# Varying a nanobody against a Peptoniphilus glutaredoxin domain

The target is a glutaredoxin domain-containing protein from Peptoniphilus.

Target sequence: MIKLFISSLCPDCPAALDYVKKHGIKVQIIDITSSMKALKFYLKYRDRHPYFKSIKREGKVGVPLFMIDNGRRFYTLEEFSRL

Starting nanobody: QVQLQESGGGLVQAGGSLRLSCAASGSISRFNLMGWYRQAPGKEREFVAGIFRGGGAGYADSVKGRFTISRDNAKNTVYLQMNSLKPEDTAVYYCAVYDYDPDGGIIDVSQILVYWGQGTQVTVSS

Co-folded model of the target and the binder:
Amino acid sequence: MIKLFISSLCPDCPAALDYVKKHGIKVQIIDITSSMKALKFYLKYRDRHPYFKSIKREGKVGVPLFMIDNGRRFYTLEEFSRL
Amino acid sequence: QVQLQESGGGLVQAGGSLRLSCAASGSISRFNLMGWYRQAPGKEREFVAGIFRGGGAGYADSVKGRFTISRDNAKNTVYLQMNSLKPEDTAVYYCAVYDYDPDGGIIDVSQILVYWGQGTQVTVSS
């Protein structure tokens, strides 16, 4: 199962949304700026998973982000598009 | 449901500027991405720029630094300021709206509704 985290405030997120819609990628989209529930779900991973170490150090939110199987793997849009 | 009206296309010399506008009418949610796509003869339609209602704006690499997208949320209108135009920018430019309702913050991508304008021709002569 693929989840795509986005934010409506994120400049890189329009391209990610276009990519999944254009290529018919079966994903669940989580807009972290749409509700507190969506934000808390994302933060569960962002606060704890080693993938986010450099993202947190740089003060970035970390979206857009593809998550496979609830945290087994993470990909940026660039990395995901190469698969 | 949602109707899109584009304006601002035309013929311009290389290095020139154009400003495209697209007004959306009808019922759209507060969670939408408005954007511009273009299609040159013999090519597939490609993403140019998009902007969420919240202000997040993104661009294709080929137009970064030359094009600026903006929107007026009160008028549901998106604008594309195109500067330093090149012959490669010649295409039909389409306005698009991706409309989604993130009920509970999670949506299936198939639930995103997409609306297209009729297109406006931009021709950049060398």
């Amino acid at each position: 199962m693929i989840k795509l985290f986005i934010s409506s405030l994120c400049p890189d997120c329009p391209a990610a949304l276009d990519y999944v819609k254009k290529h018919g990628i079966k994903v669940q989209i989580i807009d972290i700026t749409s509700s507190m529930k969506a934000l808390k779900f994302y933060l569960k991973y962002r606060d704890r998973h080693p993938y986010f170490k450099s993202i947190k150090r740089e003060g970035k939110v970390g979206v857009p982000l593809f998550m496979i199987d609830n945290g087994r793997r993470f990909y940026t849009l660039e990395e995901f598009s190469r698969l | 449901q949602v109707q899109l009206q584009e304006s601002g296309g035309g013929l311009v010399q290389a290095g020139g500027s154009l400003r495209l506008s697209c007004a959306a009418s009808g019922s759209i949610s507060r969670f939408n991405l408005m954007g511009w796509y273009r299609q040159a003869p013999g090519k597939e339609r490609e993403f140019v720029a998009g902007i969420f209602r919240g202000g997040g704006a993104g661009y294709a690499d080929s137009v970064k630094g030359r094009f600026t997208i903006s929107r007026d949320n009160a008028k549901n209108t998106v604008y594309l300021q195109m500067n330093s135009l090149k012959p490669e920018d010649t295409a039909v430019y389409y306005c698009a709206v991706y409309d989604y309702d993130p009920d509970g913050g999670i949506i299936d991508v198939s639930q995103i509704l997409v609306y297209w304008g009729q297109g406006t021709q931009v021709t950049v002569s060398s």

The target site spans a loop around Ser8, a helix bearing Pro14, Leu17, Asp18 and Lys21, a strand from Gln28 to Asp31, and nearby Ser34. The nanobody's CDR2 meets the loop, its framework and CDRs cover the helix, and CDR3 pairs with the strand. Numbering is sequential along each chain, not by an antibody scheme.

All structures and shifts in binding here are computed predictions, not measurements. Each variant is built on and compared with the best design so far, called the template.

## F31Y + I107V

Binder Phe31, in CDR1, rests against target Ser34, while Ile107, in CDR3, packs and pairs backbones with target Ile29. The variant ranks better and becomes the template. Tyr31 keeps the Ser34 contact and Val107 only grazes the strand, so the contacts do not explain the gain.

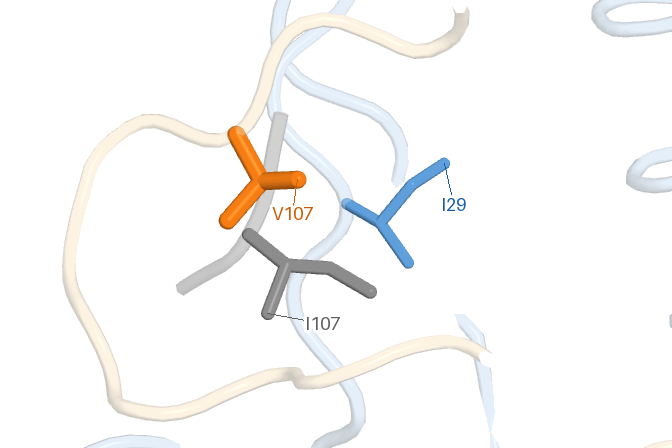
I107V beside target Ile29, with the old side chain gray, the new one orange and target residues blue. Only one of the repeated predictions is pictured each time, with dashes for its possible hydrogen bonds; the text follows the consensus of the predictions, so the two can differ.

## Y98R + V109S

In CDR3, Tyr98 lies on target Leu17 and Lys21, and Val109 on target Lys21, Lys26 and Val27. Computed binding goes down. Arg98 forms a salt bridge with target Asp18 and Ser109 hydrogen-bonds to the target backbone, but these polar links probably fail to repay the lost packing.

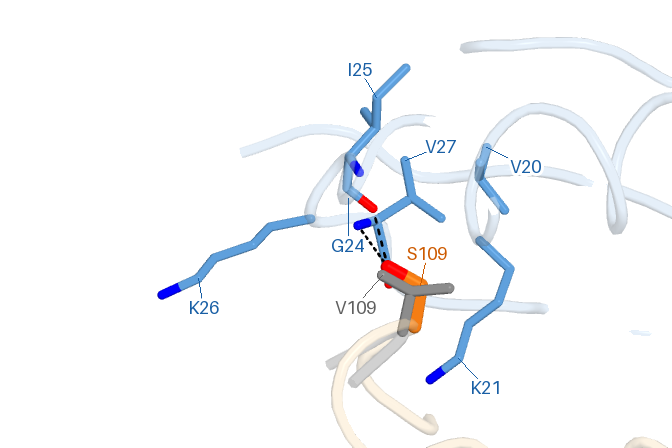
V109S near target Lys21, Ile25, Lys26 and Val27.

## Y98R + I106Y

Arginine again replaces Tyr98 over the target helix, while tyrosine replaces Ile106, which touches target Gln28. This pair ranks worse. Arg98 bridges to target Asp18, and Tyr106 extends to target Ile30, Lys37 and Ala38. Losing the ring on target Leu17 may outweigh these additions, though neither change is tested alone.

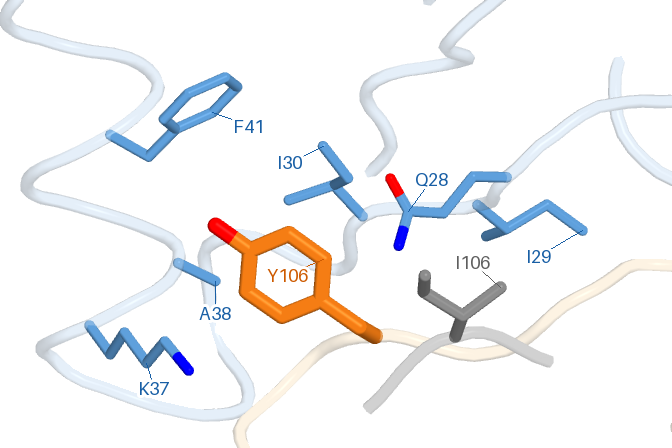
I106Y near target Gln28, Ile30, Lys37 and Ala38, with the old binder laid onto the new pose.

## L33I + A57T

Leu33, in CDR1, covers target Pro14 and Leu17; Ala57, in CDR2, skims target Pro11 and Pro14. The changes are predicted to be strongly deleterious. No reliable pose emerges, so crowding by the two beta-branched side chains is only a guess.

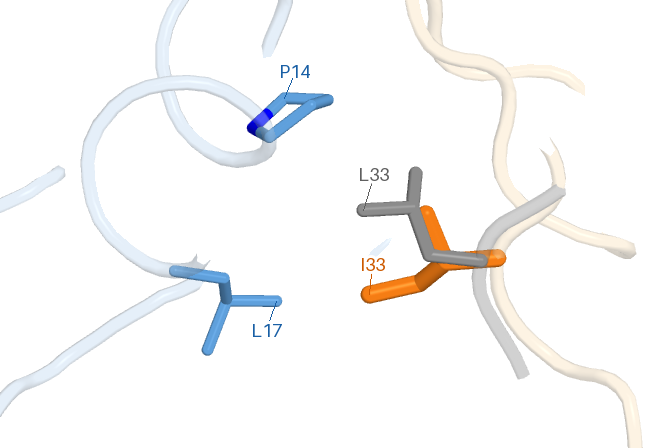
L33I beside target Pro14 and Leu17.

## G104R + I112V

In CDR3, Gly104 has no lasting target contact, and the backbone of Ile112 hydrogen-bonds to target Lys21. The predicted effect is neutral, and the template stays. Arg104 finds no steady partner, while Val112 keeps the bond and leans on Lys21, suggesting that a smaller aliphatic residue fits here.

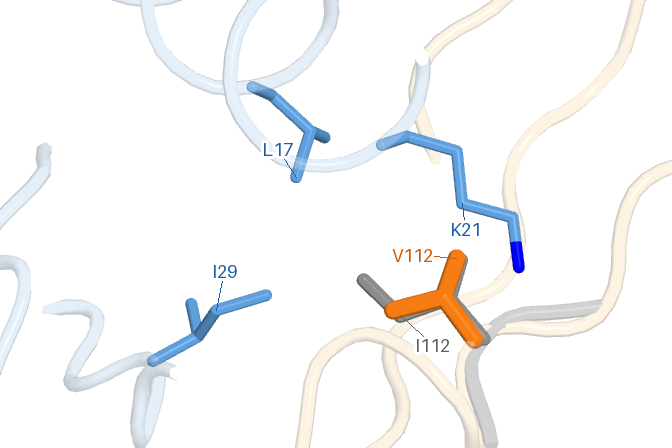
I112V near target Leu17, Lys21 and Ile29.

## Y98D + I106V

Binder Tyr98 contacts target Leu17 and Lys21, and Ile106 contacts target Gln28. With both shortened, the variant ranks worse. Val106 retains its contact and Asp98 forms a salt bridge with Lys21, but that lysine loses its bonds to the backbones of binder Val109 and Ile112. The new charge may draw it away from them.

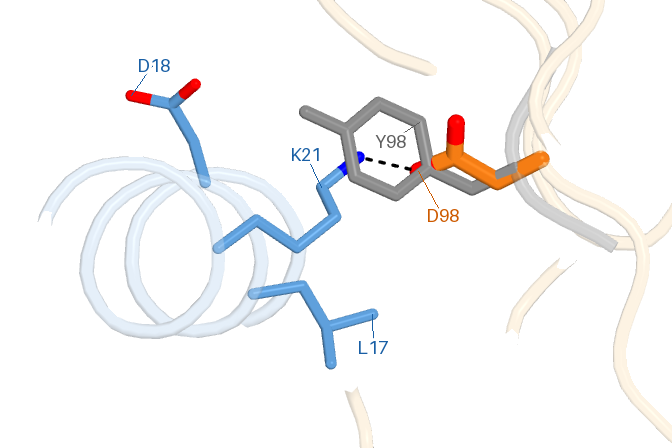
Y98D beside target Leu17, Asp18 and Lys21.

## P102Y + I112Q

Pro102, in CDR3, brushes target Ser34, and Ile112 holds target Lys21 through its backbone. Computed binding drops sharply. Tyr102 reaches target Ile29 and Ser34 and Gln112 keeps the backbone bond, while binder Tyr98 slips off Lys21. A polar residue at 112 may be costly, but either change could be responsible.

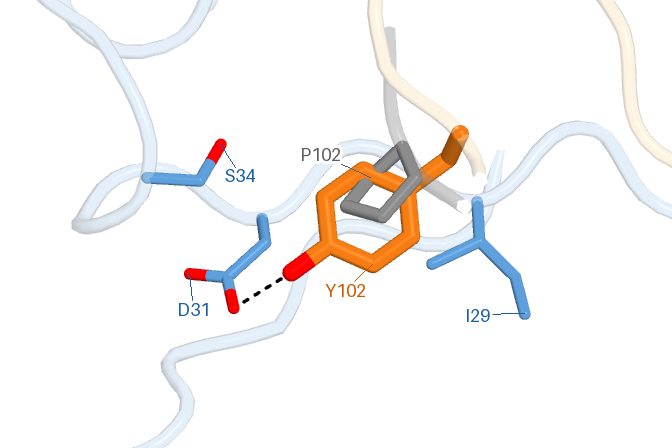
P102Y near target Ile29, Asp31 and Ser34.

## Y98N + V114T

Tyr98 and Val114, both in CDR3, press on target Lys21, with Tyr98 also on target Leu17. The pair is predicted to be beneficial and is carried forward. Asn98 touches the helix only lightly, and Thr114 hydrogen-bonds to Lys21, which releases the backbones of binder Val109 and Ile112. Small, uncharged polar groups may suit the lysine's surroundings.

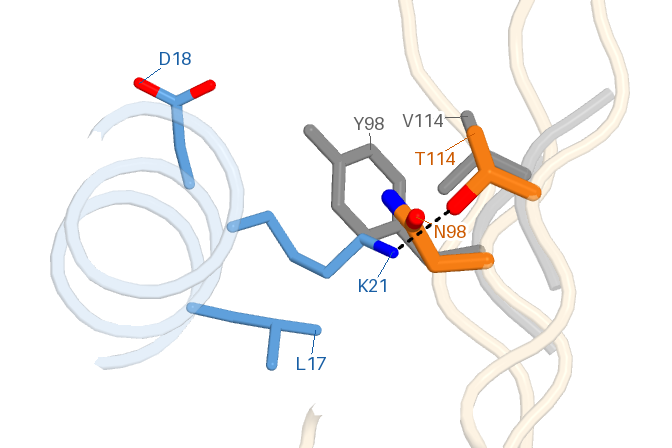
Y98N + V114T with target Leu17, Asp18 and Lys21.

## G58F + N98E

Gly58, in CDR2, just reaches target Pro11 and Pro14, as Asn98 does target Leu17 and Lys21. The variant ranks far worse and cannot be placed with confidence. A ring may not fit at 58, or glutamate may be repelled by target Asp18.

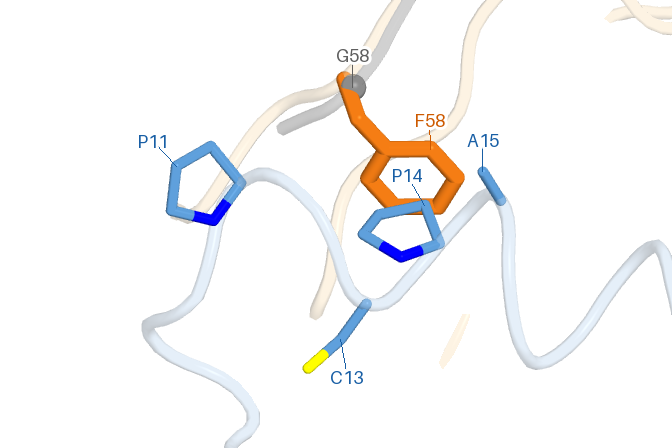
G58F near target Pro11 and Pro14, with the variant laid onto the earlier design's pose.

## P102L

In the current template, binder Pro102 sits against target Ser34. Computed binding goes up markedly, making this the new template. Leu102 packs against target Asp31, binder Gly105 pairs backbones with that aspartate, and the Gly104 backbone bonds to target Ser35. Although binder Tyr100 loses its bond to Asp31, removing proline's constraint plausibly lets CDR3 settle along the strand.

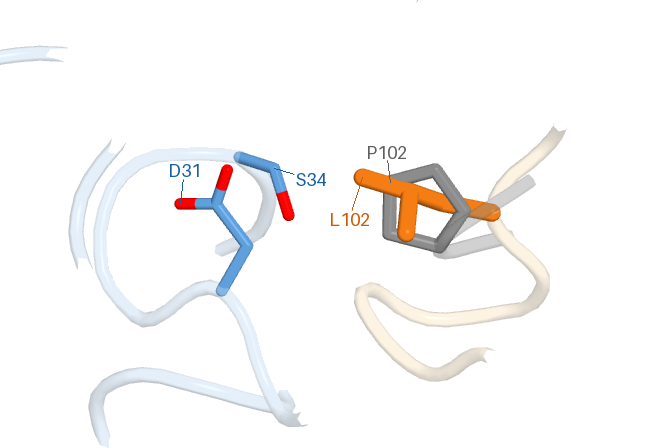
P102L beside target Asp31 and Ser34.

## Y31N + D101E

Binder Tyr31 now scarcely meets target Ser34, and Asp101, in CDR3, has no consistent partner. The ranking is essentially unchanged, so the template is kept. Neither new residue engages the target steadily, which probably explains the tolerance.

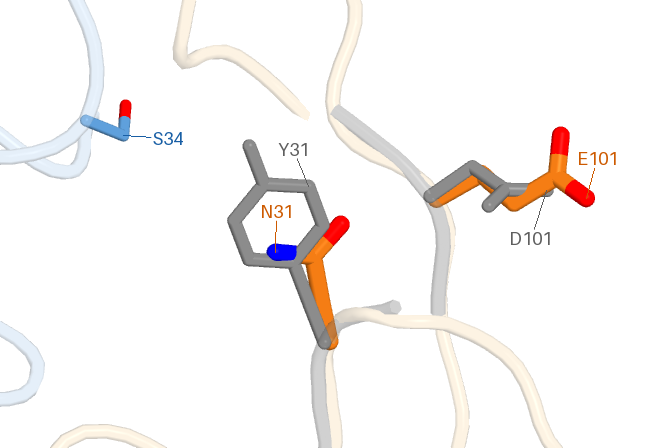
Y31N + D101E with target Ser34.

## G105N + I112E

Binder Gly105 pairs with the backbone of target Asp31, while Ile112 both touches and bonds to target Lys21. The result ranks far worse. Asn105 loses the pairing, Glu112 has no stable contact, and binder Gly104 lets go of target Ser35. The loop may need glycine's flexibility, a nonpolar residue at 112, or both.

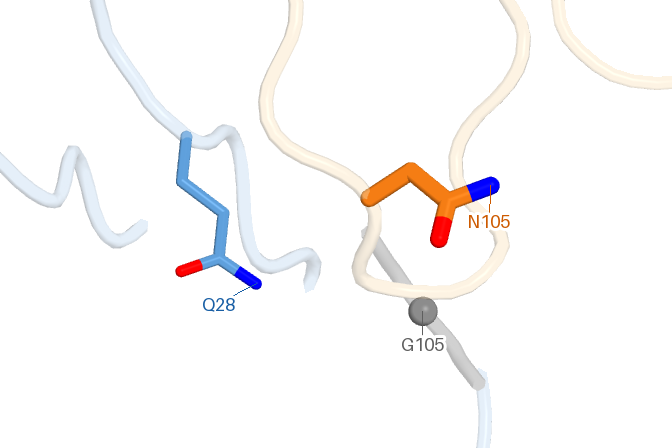
G105N near target Gln28, with the old binder laid onto the new pose.

## L33V + I112Y

Binder Leu33 lies over target Pro14 and Leu17, and Ile112 against target Lys21. Predicted binding falls steeply, with no dependable pose to inspect. Valine may be too short to cover the helix, or tyrosine too bulky beside it.

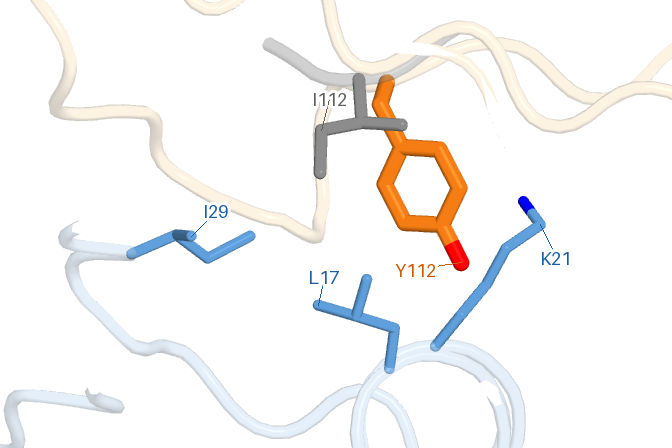
I112Y near target Leu17, Lys21 and Ile29.

## V109D + I112E

Binder Val109 nestles among target Lys21, Lys26, Val27 and Ile29, with Ile112 also on Lys21. The two acids are predicted to be highly deleterious. Asp109 retains only Ile29, and Glu112 disengages. Despite its lysines, this patch appears to favor nonpolar packing, probably because stripping water from carboxylates is expensive.

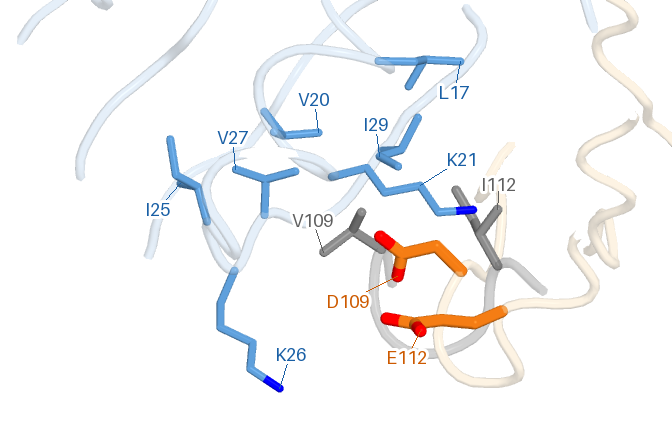
V109D + I112E with target Lys21, Lys26, Val27 and Ile29.

## V107I

Binder Val107 packs and pairs backbones with target Ile29, and this change restores the starting residue. The variant ranks worse. Ile107 keeps the backbone bond but loses the packing, suggesting that its extra carbon fits poorly against the strand.

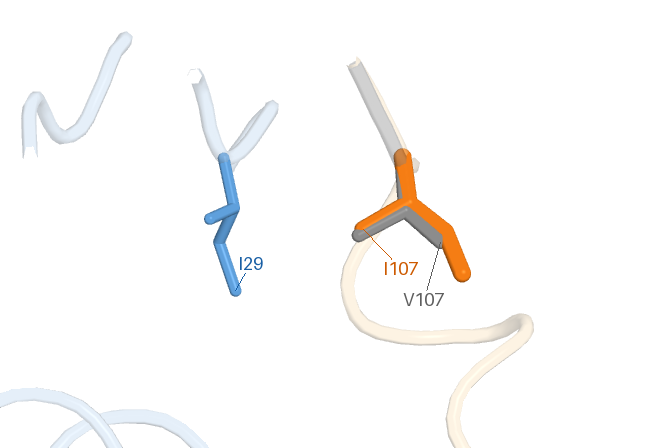
V107I beside target Ile29.

## N98D + V107I

The same reversion opposite target Ile29 joins a change at binder Asn98, which now rests on target Leu17. Computed binding goes down a long way. Ile107 keeps its contacts, and Asp98 forms a salt bridge with target Lys21, which parts from binder Val109 and Ile112. The loss exceeds that of V107I alone, implicating the aspartate, perhaps again through diverting the lysine.

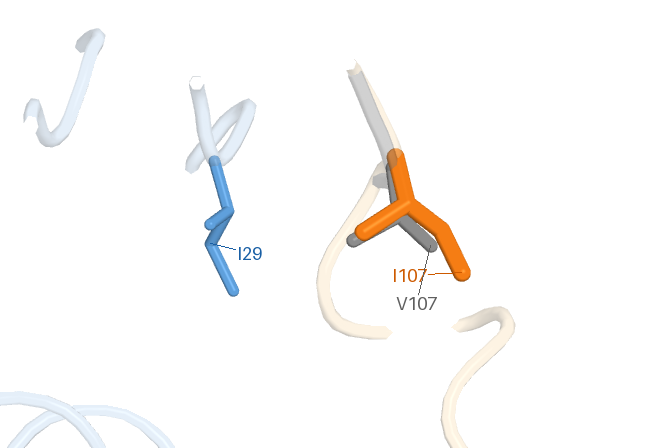
V107I, in the double variant, beside target Ile29.

## F52L + G104S

Phe52, in CDR2, spans target Ile6, Ser8, Cys13, Pro14 and Leu17, and the Gly104 backbone bonds to target Ser35. This variant ranks far worse. Leu52 misses Ile6 and Cys13, and the backbone bonds from binder positions 104 and 105 vanish. Both poorer filling and an altered loop may contribute.

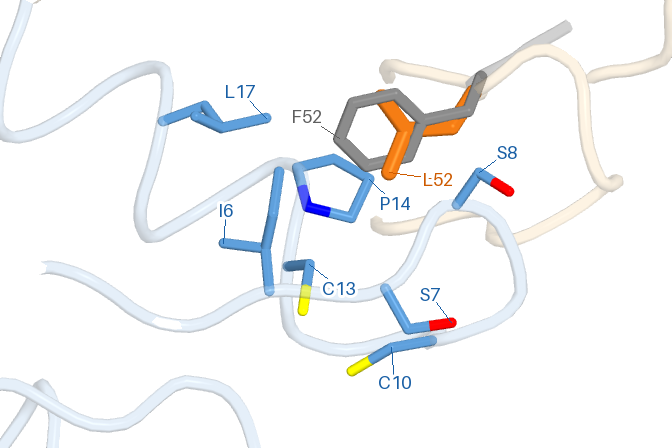
F52L among target Ile6, Ser8, Cys13, Pro14 and Leu17.

## The final design and what the target favors

The best design carries F31Y + Y98N + P102L + I107V + V114T. It ranks far better than the start, and its interface is confidently predicted.

Final sequence: QVQLQESGGGLVQAGGSLRLSCAASGSISRYNLMGWYRQAPGKEREFVAGIFRGGGAGYADSVKGRFTISRDNAKNTVYLQMNSLKPEDTAVYYCAVNDYDLDGGIVDVSQILTYWGQGTQVTVSS

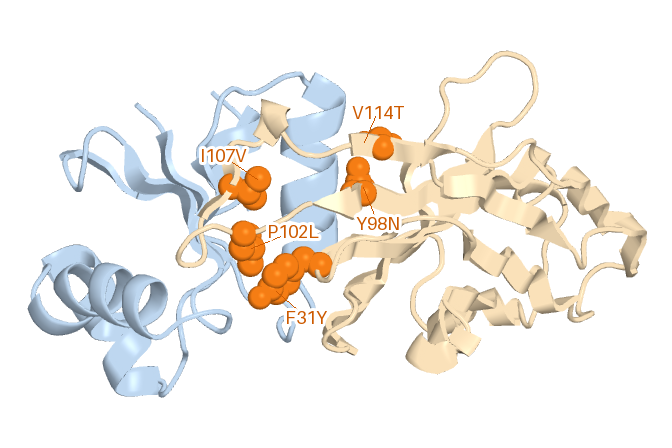
The final complex, with the target pale blue, the binder pale orange and side chains that differ from the start as orange spheres.

The predictions favor nonpolar cover over target Pro14 and Leu17, supplied by binder Leu33 and the ring of Phe52. Framework Tyr37 and Phe47 also meet the helix, and Gly56 bonds to target Ser8, though these three are never varied.

Along the target strand, the predictions favor a CDR3 that pairs backbones closely, with leucine at 102, valine at 107 and glycines at 104 and 105. Around target Lys21, they favor aliphatic residues at binder positions 109 and 112, together with the uncharged polar pair Asn98 and Thr114.

The changes to avoid appear to be charge at 98, even when it makes a salt bridge, polar residues at 109 or 112, bulk at 58 or 112, and replacement of Leu33 or Phe52. Only positions 102 and 107 are changed alone, so the other preferences are less certain.